The target was a YqcC-like domain-containing protein from Vibrio.

Target sequence: MSRTLQLHCVLQQLEAELRRCQLWQSQPPSAQALSSQEPFAIDTLAPHEWLQWVFMPRMLALIEAEAPLPRGFALTPYFEEVWKDTPSHQPLLVLVMDIDRVCA

Starting nanobody, numbered sequentially along its chain: QVQLQESGGGLVQPGGSLRLSCAASGFTFSDYNMSWVRQAPGEGREWVSGIMTMLGIYDYADSVKGRFTIARDNVKNTLYLLMDSLKSDDTAVYYCAKTGNPYELRNLEYLDSWGQGTQVTVSS

Predicted structure:
Amino acid sequence: MSRTLQLHCVLQQLEAELRRCQLWQSQPPSAQALSSQEPFAIDTLAPHEWLQWVFMPRMLALIEAEAPLPRGFALTPYFEEVWKDTPSHQPLLVLVMDIDRVCA
Amino acid sequence: QVQLQESGGGLVQPGGSLRLSCAASGFTFSDYNMSWVRQAPGEGREWVSGIMTMLGIYDYADSVKGRFTIARDNVKNTLYLLMDSLKSDDTAVYYCAKTGNPYELRNLEYLDSWGQGTQVTVSS
């Protein structure tokens, strides 16, 4: 399968899992929170908010535009740390690891 | 006219700490991926850490994870590398680098601008 199709599939699973965990939000964070210049928007967004409102929209936009996908990054170290004491988020961490694998 | 100037290197004992700085000018600092790359004597360059601006994330090589912290100050146009628990294997010249390819973070082939480097020596 193409990397783009694999990534799109993982992003769909990520949305489904965020909804299952009742972490998917219907209203976006403030424009000020979304304009953070800190990595992972660590100063203004919870980790699941960064996934829903920053990472996923950016990756989906690249897929729709048929643009190159970013490579050579890893999300797992950040999410492993921030969710280390939150075992209910383990299925989300597995999907984050899948994103890293597809984008390697 | 991209200019990158590293500072903060020095001689330190194992287990010690250093903070490296990289002053940047000649480009819109907040728009580019920025990295730290090191080169030990007689070895090739090794990517250490970087910030991927298009995704708003940071990342680290496995060899430094948990010990090094990258930071960026967009007001001062300065990239930092905070190094803790230093080991002799960390001895190298450390370079600040900018990439012209927004889709790549770790690939050294895309680094288009480099500083002069700062020496870090961890005495054994």
């Amino acid at each position: 399968m193409s990397r783009t199709l694999q990534l799109h599939c993982v992003l769909q699973q990520l949305e489904a899992e965020l909804r299952r965990c009742q972490l998917w939000q219907s209203q976006p964070p403030s424009a000020q929170a979304l304009s953070s210049q800190e990595p992972f928007a660590i100063d203004t967004l919870a980790p699941h908010e960064w996934l829903q409102w920053v990472f996923m929209p950016r990756m989906l936009a690249l897929i729709e535009a048929e643009a190159p996908l970013p490579r050579g990054f890893a999300l797992t170290p950040y999410f492993e740390e921030v969710w280390k004491d939150t075992p209910s988020h383990q299925p989300l961490l597995v999907l984050v690891m899948d994103i890293d694998r597809v984008c390697a | 006219q991209v200019q990158l100037q590293e500072s903060g290197g020095g001689l330190v004992q194992p287990g010690g700490s250093l903070r490296l700085s990289c002053a940047a000018s000649g480009f819109t600092f907040s728009d580019y991926n920025m990295s730290w790359v090191r080169q030990a004597p007689g070895e090739g360059r090794e990517w250490v850490s970087g910030i991927m601006t298009m995704l708003g994330i940071y990342d680290y090589a496995d060899s430094v994870k948990g010990r090094f912290t990258i930071a960026r100050d967009n007001v001062k146009n300065t990239l930092y590398l905070l190094m803790d628990s230093l080991k002799s294997d960390d001895t190298a010249v450390y370079y600040c680098a900018k990439t012209g390819n927004p889709y790549e973070l770790r690939n050294l082939e895309y680094l288009d601008s480099w500083g002069q480097g700062t020496q870090v020596t961890v005495s054994s």

Every structure and outcome here was computed, not measured.

## Candidate 1

We began with L55->Y/Y58->A in the binder's CDR2, and the modelled interface deteriorated sharply. L55 had rested against target F55, P70 and F73, and Y58 against target P39 and F40. No reliable pose emerged. Tyrosine may have crowded the leucine's hydrophobic site, but either substitution could have been responsible.

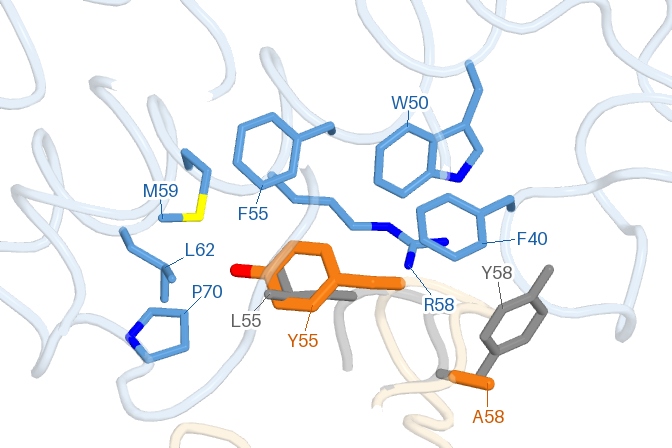
L55->Y/Y58->A overlaid on the parent's pose, with old side chains gray, new ones orange, and target residues, including F40, F55 and P70, blue. Here and below, any dashes link polar atoms that lie close in one sampled model; the description keeps to bonds found in a majority of the models.

## Candidate 2

With L55->G alone, predicted binding was far weaker. The nanobody could no longer be placed with confidence. Glycine has no side chain to offer target F55, P70 and F73, which suggested that filling this nonpolar site mattered.

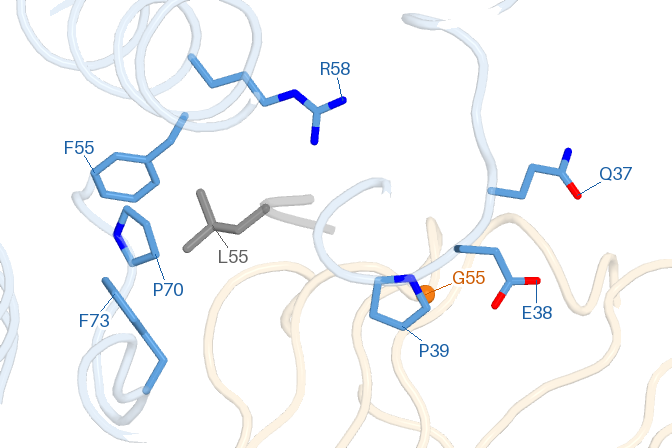
L55->G overlaid on the parent's pose near target F55, P70 and F73.

## Candidate 3

In CDR3, Y103->M left the modelled interface about as good as before. Methionine kept the backbone hydrogen bond with target R71 and the contact with P70, trading P68 for L62 and L69. Meanwhile, binder M54 lost target L62. Gains and losses may have cancelled, and the parent stayed.

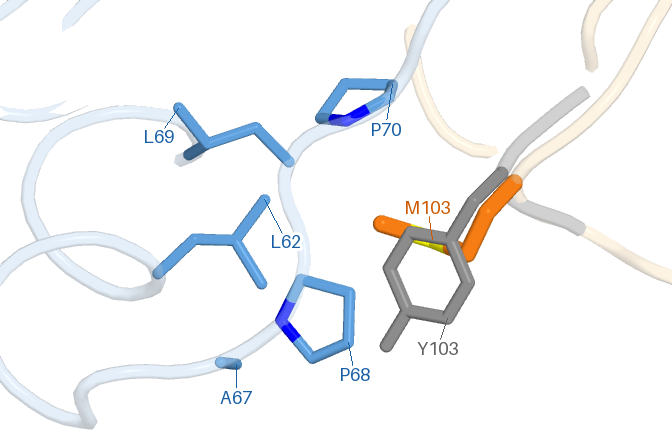
Y103->M beside target L62, P68, L69 and P70.

## Candidate 4

M54->L, in CDR2, was computed to be favorable and gave us a new parent. The backbone hydrogen bond to target R58 survived. Leucine gave up methionine's packing against target L62 and P70, while neighboring binder L55 gained target M59. Perhaps the less flexible side chain helped the loop settle, though the contacts offered no clear explanation.

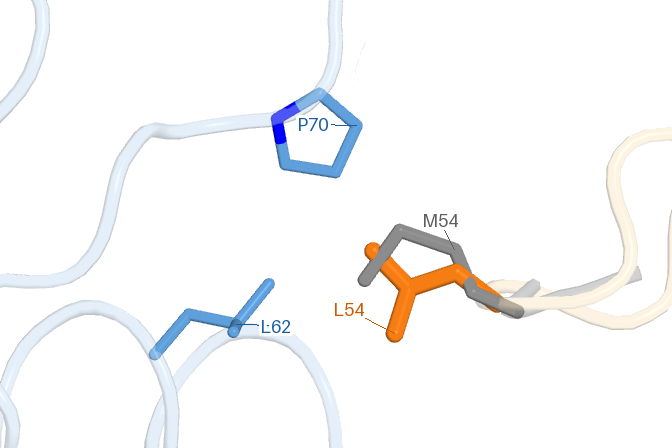
M54->L beside target L62 and P70.

## Candidate 5

G56->F/Y103->V was predicted to destabilize the complex severely. Both positions had made backbone-to-backbone hydrogen bonds, G56 with target F40 and Y103 with target R71, and Y103 had also touched target P68. A bulky ring might have disrupted the pairing with F40, but with two substitutions and no dependable pose, the cause stayed open.

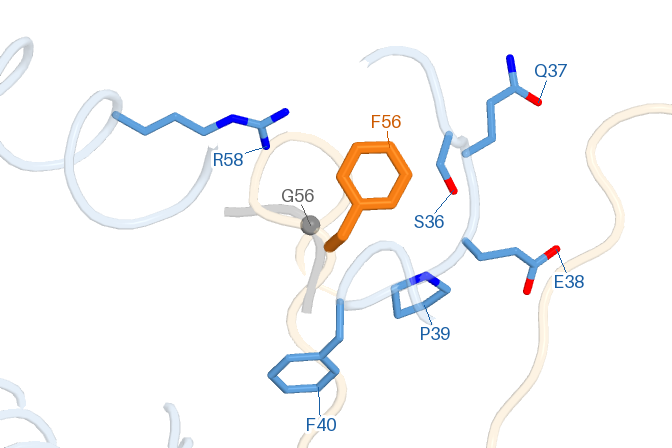
G56->F overlaid on the parent's pose near target Q37, E38, P39 and F40.

## Candidate 6

D59->F, in CDR2, made predicted binding much weaker. Aspartate had lain against target F73 and A74 and hydrogen-bonded to the A74 backbone. Phenylalanine's side chain cannot make that bond, a possible reason why no convincing pose was found in this parent.

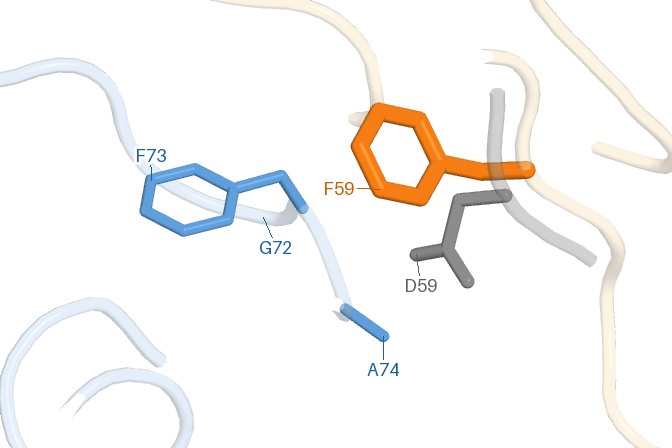
D59->F beside target G72, F73 and A74.

## Candidate 7

At the same position, D59->K was computed to be highly unfavorable. The binding geometry became uncertain. Lysine reversed the charge and lengthened the side chain, presumably sacrificing aspartate's hydrogen bond to target A74 with nothing useful in return.

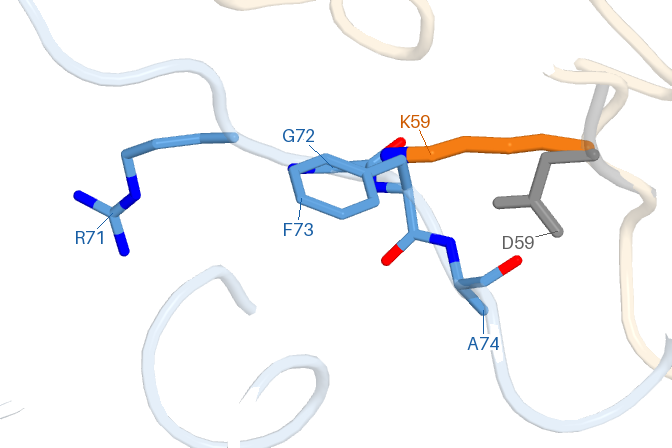
D59->K overlaid on the parent's pose near target R71, F73 and A74.

## Candidate 8

The modelled interface deteriorated with Y103->F. Phenylalanine retained the packing on target P68 and the backbone bond with R71, and also touched P70. Only a hydroxyl had been removed, and the contacts did not explain its value.

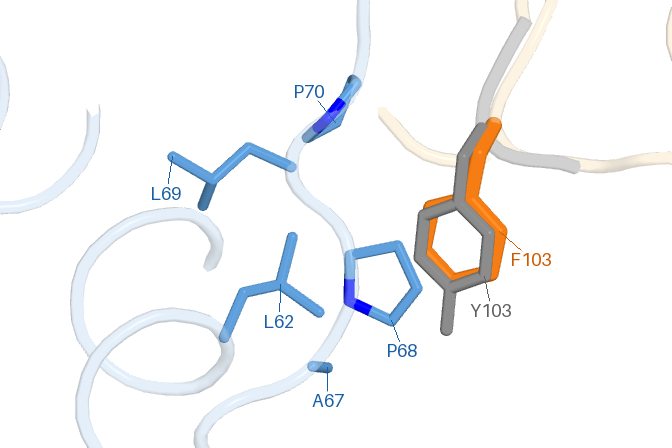
Y103->F beside target A67, P68 and P70.

## Candidate 9

G56->V weakened predicted binding. Valine preserved the backbone bond with target F40 and added a contact with Q37. Elsewhere, however, binder L55 lost target M59, and framework K65 lost target P77. Accommodating a branched side chain may have shifted the nanobody.

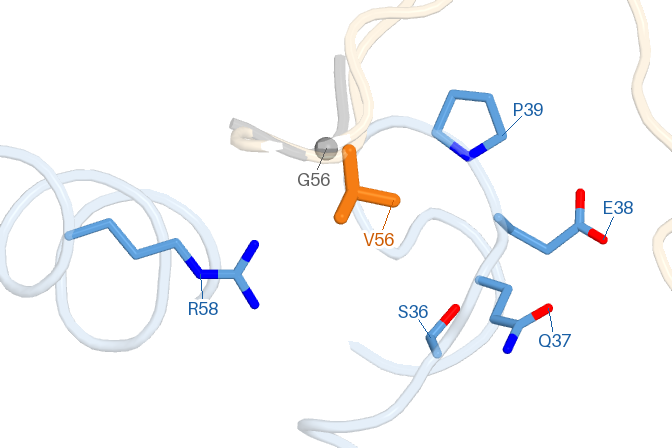
G56->V beside target Q37, E38 and P39.

## Candidate 10

L54->D was predicted to destabilize the complex greatly. Leucine's backbone had bonded to target R58, and we might have expected an acid to suit that arginine. Yet no trustworthy pose appeared, plausibly because a charge sat poorly near nonpolar target L62 and P70.

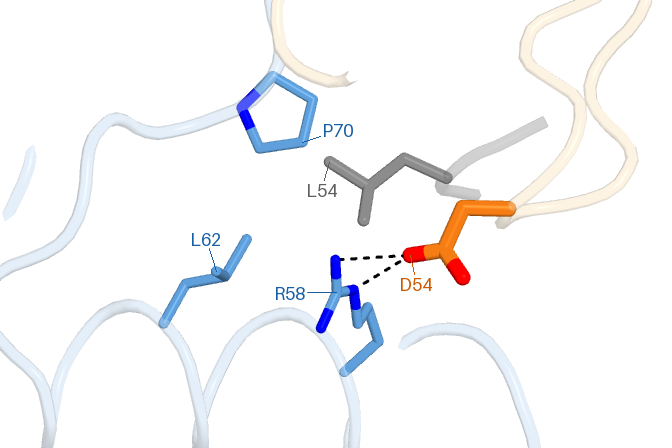
L54->D beside target R58, L62 and P70.

## Candidate 11

T53->I/G56->S left predicted binding essentially unchanged. Binder position 53 only grazed target R58, before and after. Serine kept the backbone pairing with target F40 and added a hydrogen bond to the E38 backbone. A small side chain thus seemed tolerable at 56, but the pair was not carried forward.

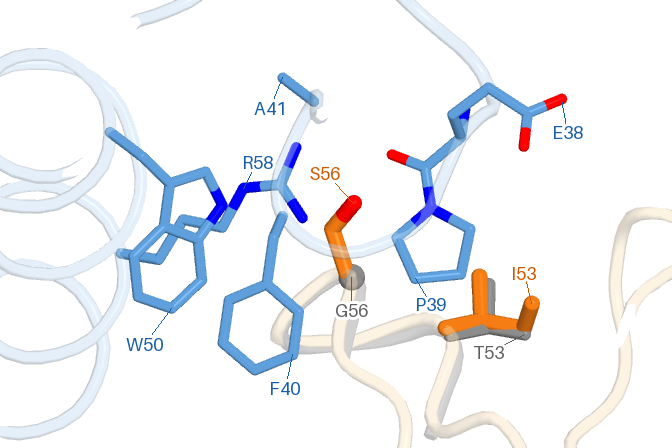
T53->I/G56->S beside target E38, F40 and R58.

## Candidate 12

With L105->T in CDR3, the modelled interface deteriorated badly. Leucine had only brushed target R71 and G72, so its contacts hardly explained the loss of a reliable pose. Possibly it supported the loop's shape in a way that the smaller, polar threonine could not.

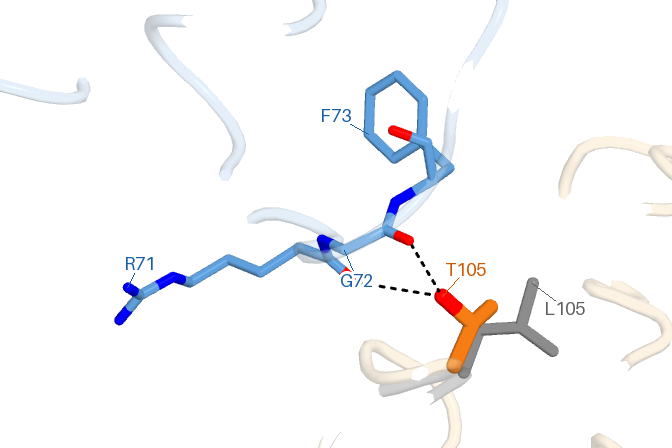
L105->T beside target R71, G72 and F73.

## Candidate 13

The combination L55->Y/D59->F was computed to be strongly unfavorable. It replaced the leucine nestled among target F55, M59, P70 and F73 and removed the side chain bonded to target A74. As in the earlier candidates carrying either substitution, the pose was unresolved.

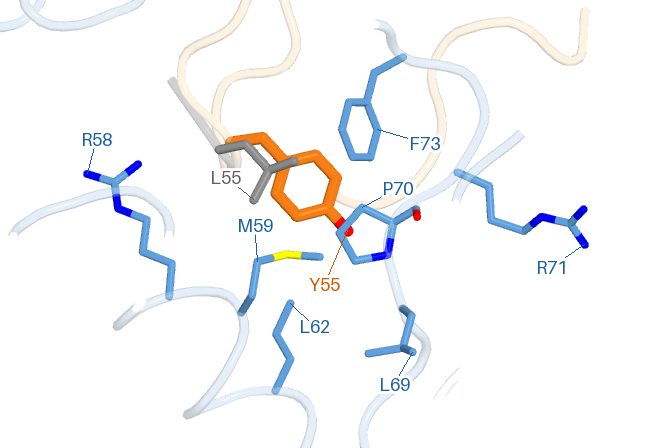
L55->Y overlaid on the parent's pose near target M59, P70 and F73.

## Candidate 14

Predicted binding grew stronger with Y58->V, which joined L54 in the parent. Valine kept target P39 but let go of F40, and binder L55 lost target M59. Those losses did not explain the gain, although a compact, beta-branched residue may have suited this stretch of backbone.

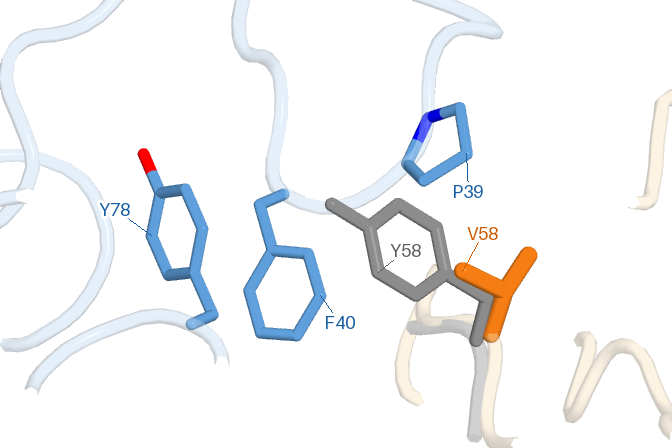
Y58->V beside target P39, F40 and Y78.

## Candidate 15

D59->F/T99->N improved the modelled interface, and both substitutions were carried forward. Phenylalanine gave up the hydrogen bond to target A74 and lay across G72, F73 and A74. Binder L54 gained target L62, binder E104 gained target R71, and binder Y103 exchanged target P70 for A67. Position 99, in CDR3, made no persistent target contact as either residue.

Recall that D59->F alone had been computed to be very unfavorable. This time it had V58 and N99 for company, and either might have adjusted the loops to accommodate the ring. Neither new substitution could be credited alone.

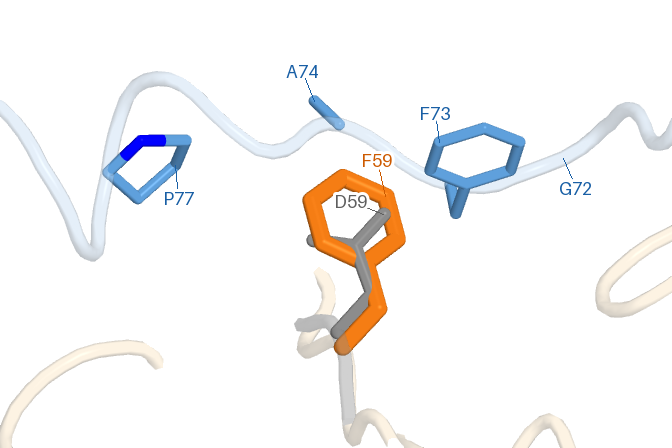
D59->F beside target G72, F73, A74 and P77.

## Candidate 16

F59->D/Y103->F was predicted to destabilize the complex. Aspartate recovered the bond to target A74 but lost the ring's packing, while F103 traded target A67 for L62 and P70. Binder L54 lost target L62, and target R71 lost both its contact with binder E104 and its backbone bond with binder L105. Since Y103->F had hurt on its own, we could not simply blame the reversion.

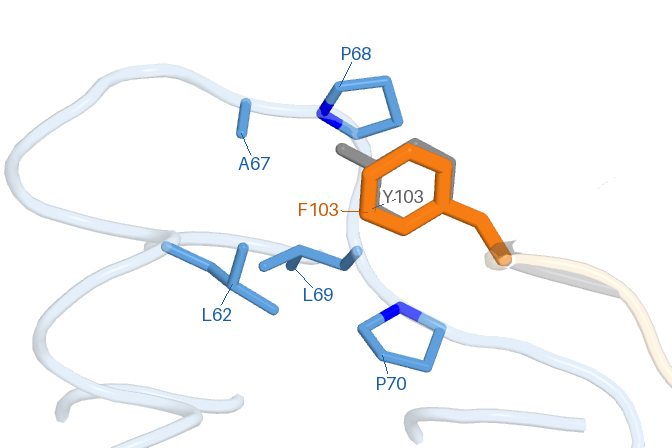
Y103->F beside target L62, A67, P68 and P70.

## Candidate 17

F59->Q/E104->Q gave weaker predicted binding. Q59 touched target F73 and A74 and bonded to the A74 backbone, but lost G72, while Q104 scarcely reached target R71. Binder L54 and Y103 lost target L62 and A67, respectively, and binder L105 lost its backbone bond with R71. Removing the ring, the negative charge near that arginine, or both may have loosened the fit.

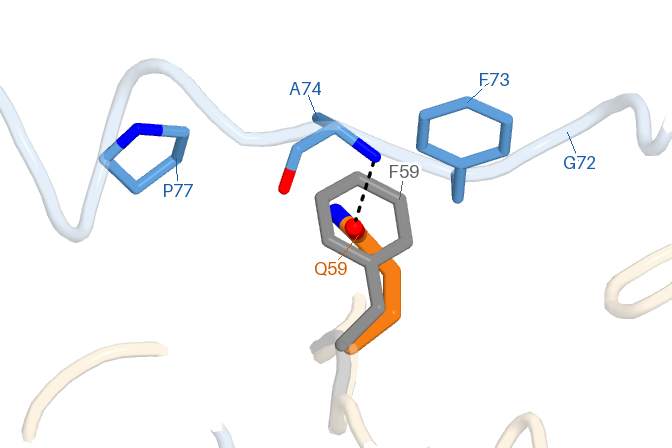
F59->Q beside target G72, F73 and A74.

## Candidate 18

The modelled interface deteriorated drastically with L55->V/Y103->R, leaving no credible pose. Valine may have been too short to span target F55, P70 and F73, and arginine put a charge where tyrosine had met target A67 and P68. Their effects could not be separated.

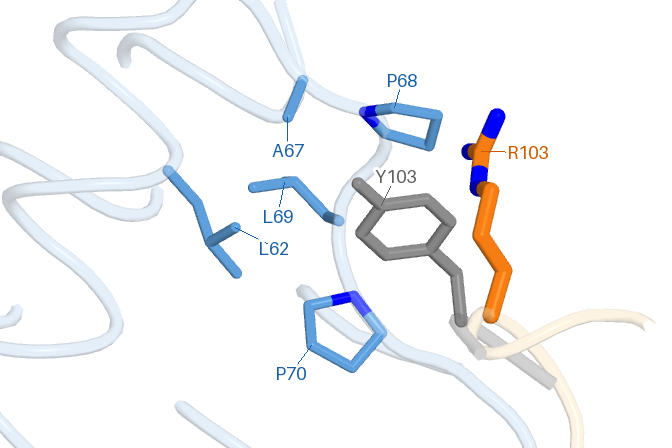
Y103->R overlaid on the parent's pose near target A67, P68 and P70.

## Candidate 19

L55->W/F59->R was computed to be deeply unfavorable, with no well-defined placement. Tryptophan may have overfilled the site at target F55, P70 and F73, while a flexible, charged arginine replaced the ring lying over target G72 to A74. Either could have been enough.

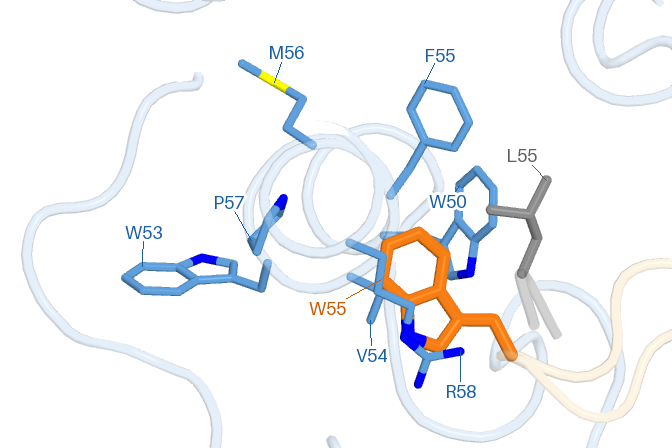
L55->W overlaid on the parent's pose near target W50, V54, F55 and R58.

## What the predictions favored

The best design was candidate 15, carrying M54->L/Y58->V/D59->F/T99->N. Its interface was confidently modelled, and its predicted binding was far stronger than the starting nanobody's.

Final sequence: QVQLQESGGGLVQPGGSLRLSCAASGFTFSDYNMSWVRQAPGEGREWVSGIMTLLGIVFYADSVKGRFTIARDNVKNTLYLLMDSLKSDDTAVYYCAKNGNPYELRNLEYLDSWGQGTQVTVSS

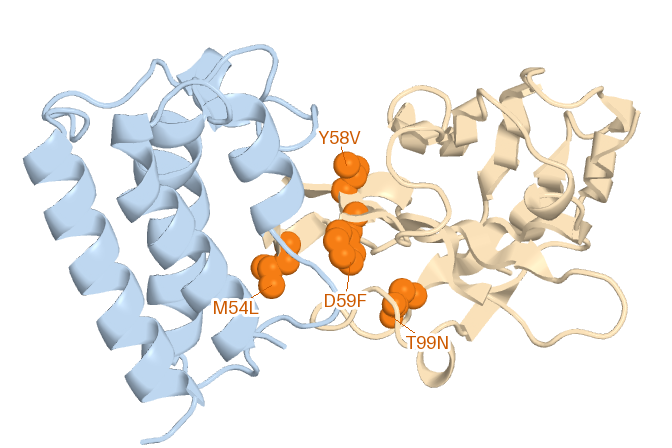
The final complex, with the target pale blue, the binder pale orange and the side chains that differ from the start as orange spheres.

So what did this target want? The predictions favored a largely hydrophobic CDR2. Binder M52, L55 and I57 gathered around target F73, with L55 also meeting target F55 and P70, and I57 meeting target F40 and W50. Leucine was preferred at 54 and valine at 58. Glycine at 56 paired with the target F40 backbone, and serine appeared tolerable there. At 59, phenylalanine was favored only alongside V58 and N99, whereas the earlier parent preferred hydrogen-bonding aspartate.

In CDR3, the favored design held target R71 through the backbones of Y103 and L105 and a contact from E104, with L105 and R106 against target G72. Framework N74 added a hydrogen bond to target Q37.

The predictions argued against replacing binder L55, since every candidate that did so fared far worse. They also disfavored aspartate at 54, branching or bulk at 56, a positive charge at 59, phenylalanine at 103 and threonine at 105.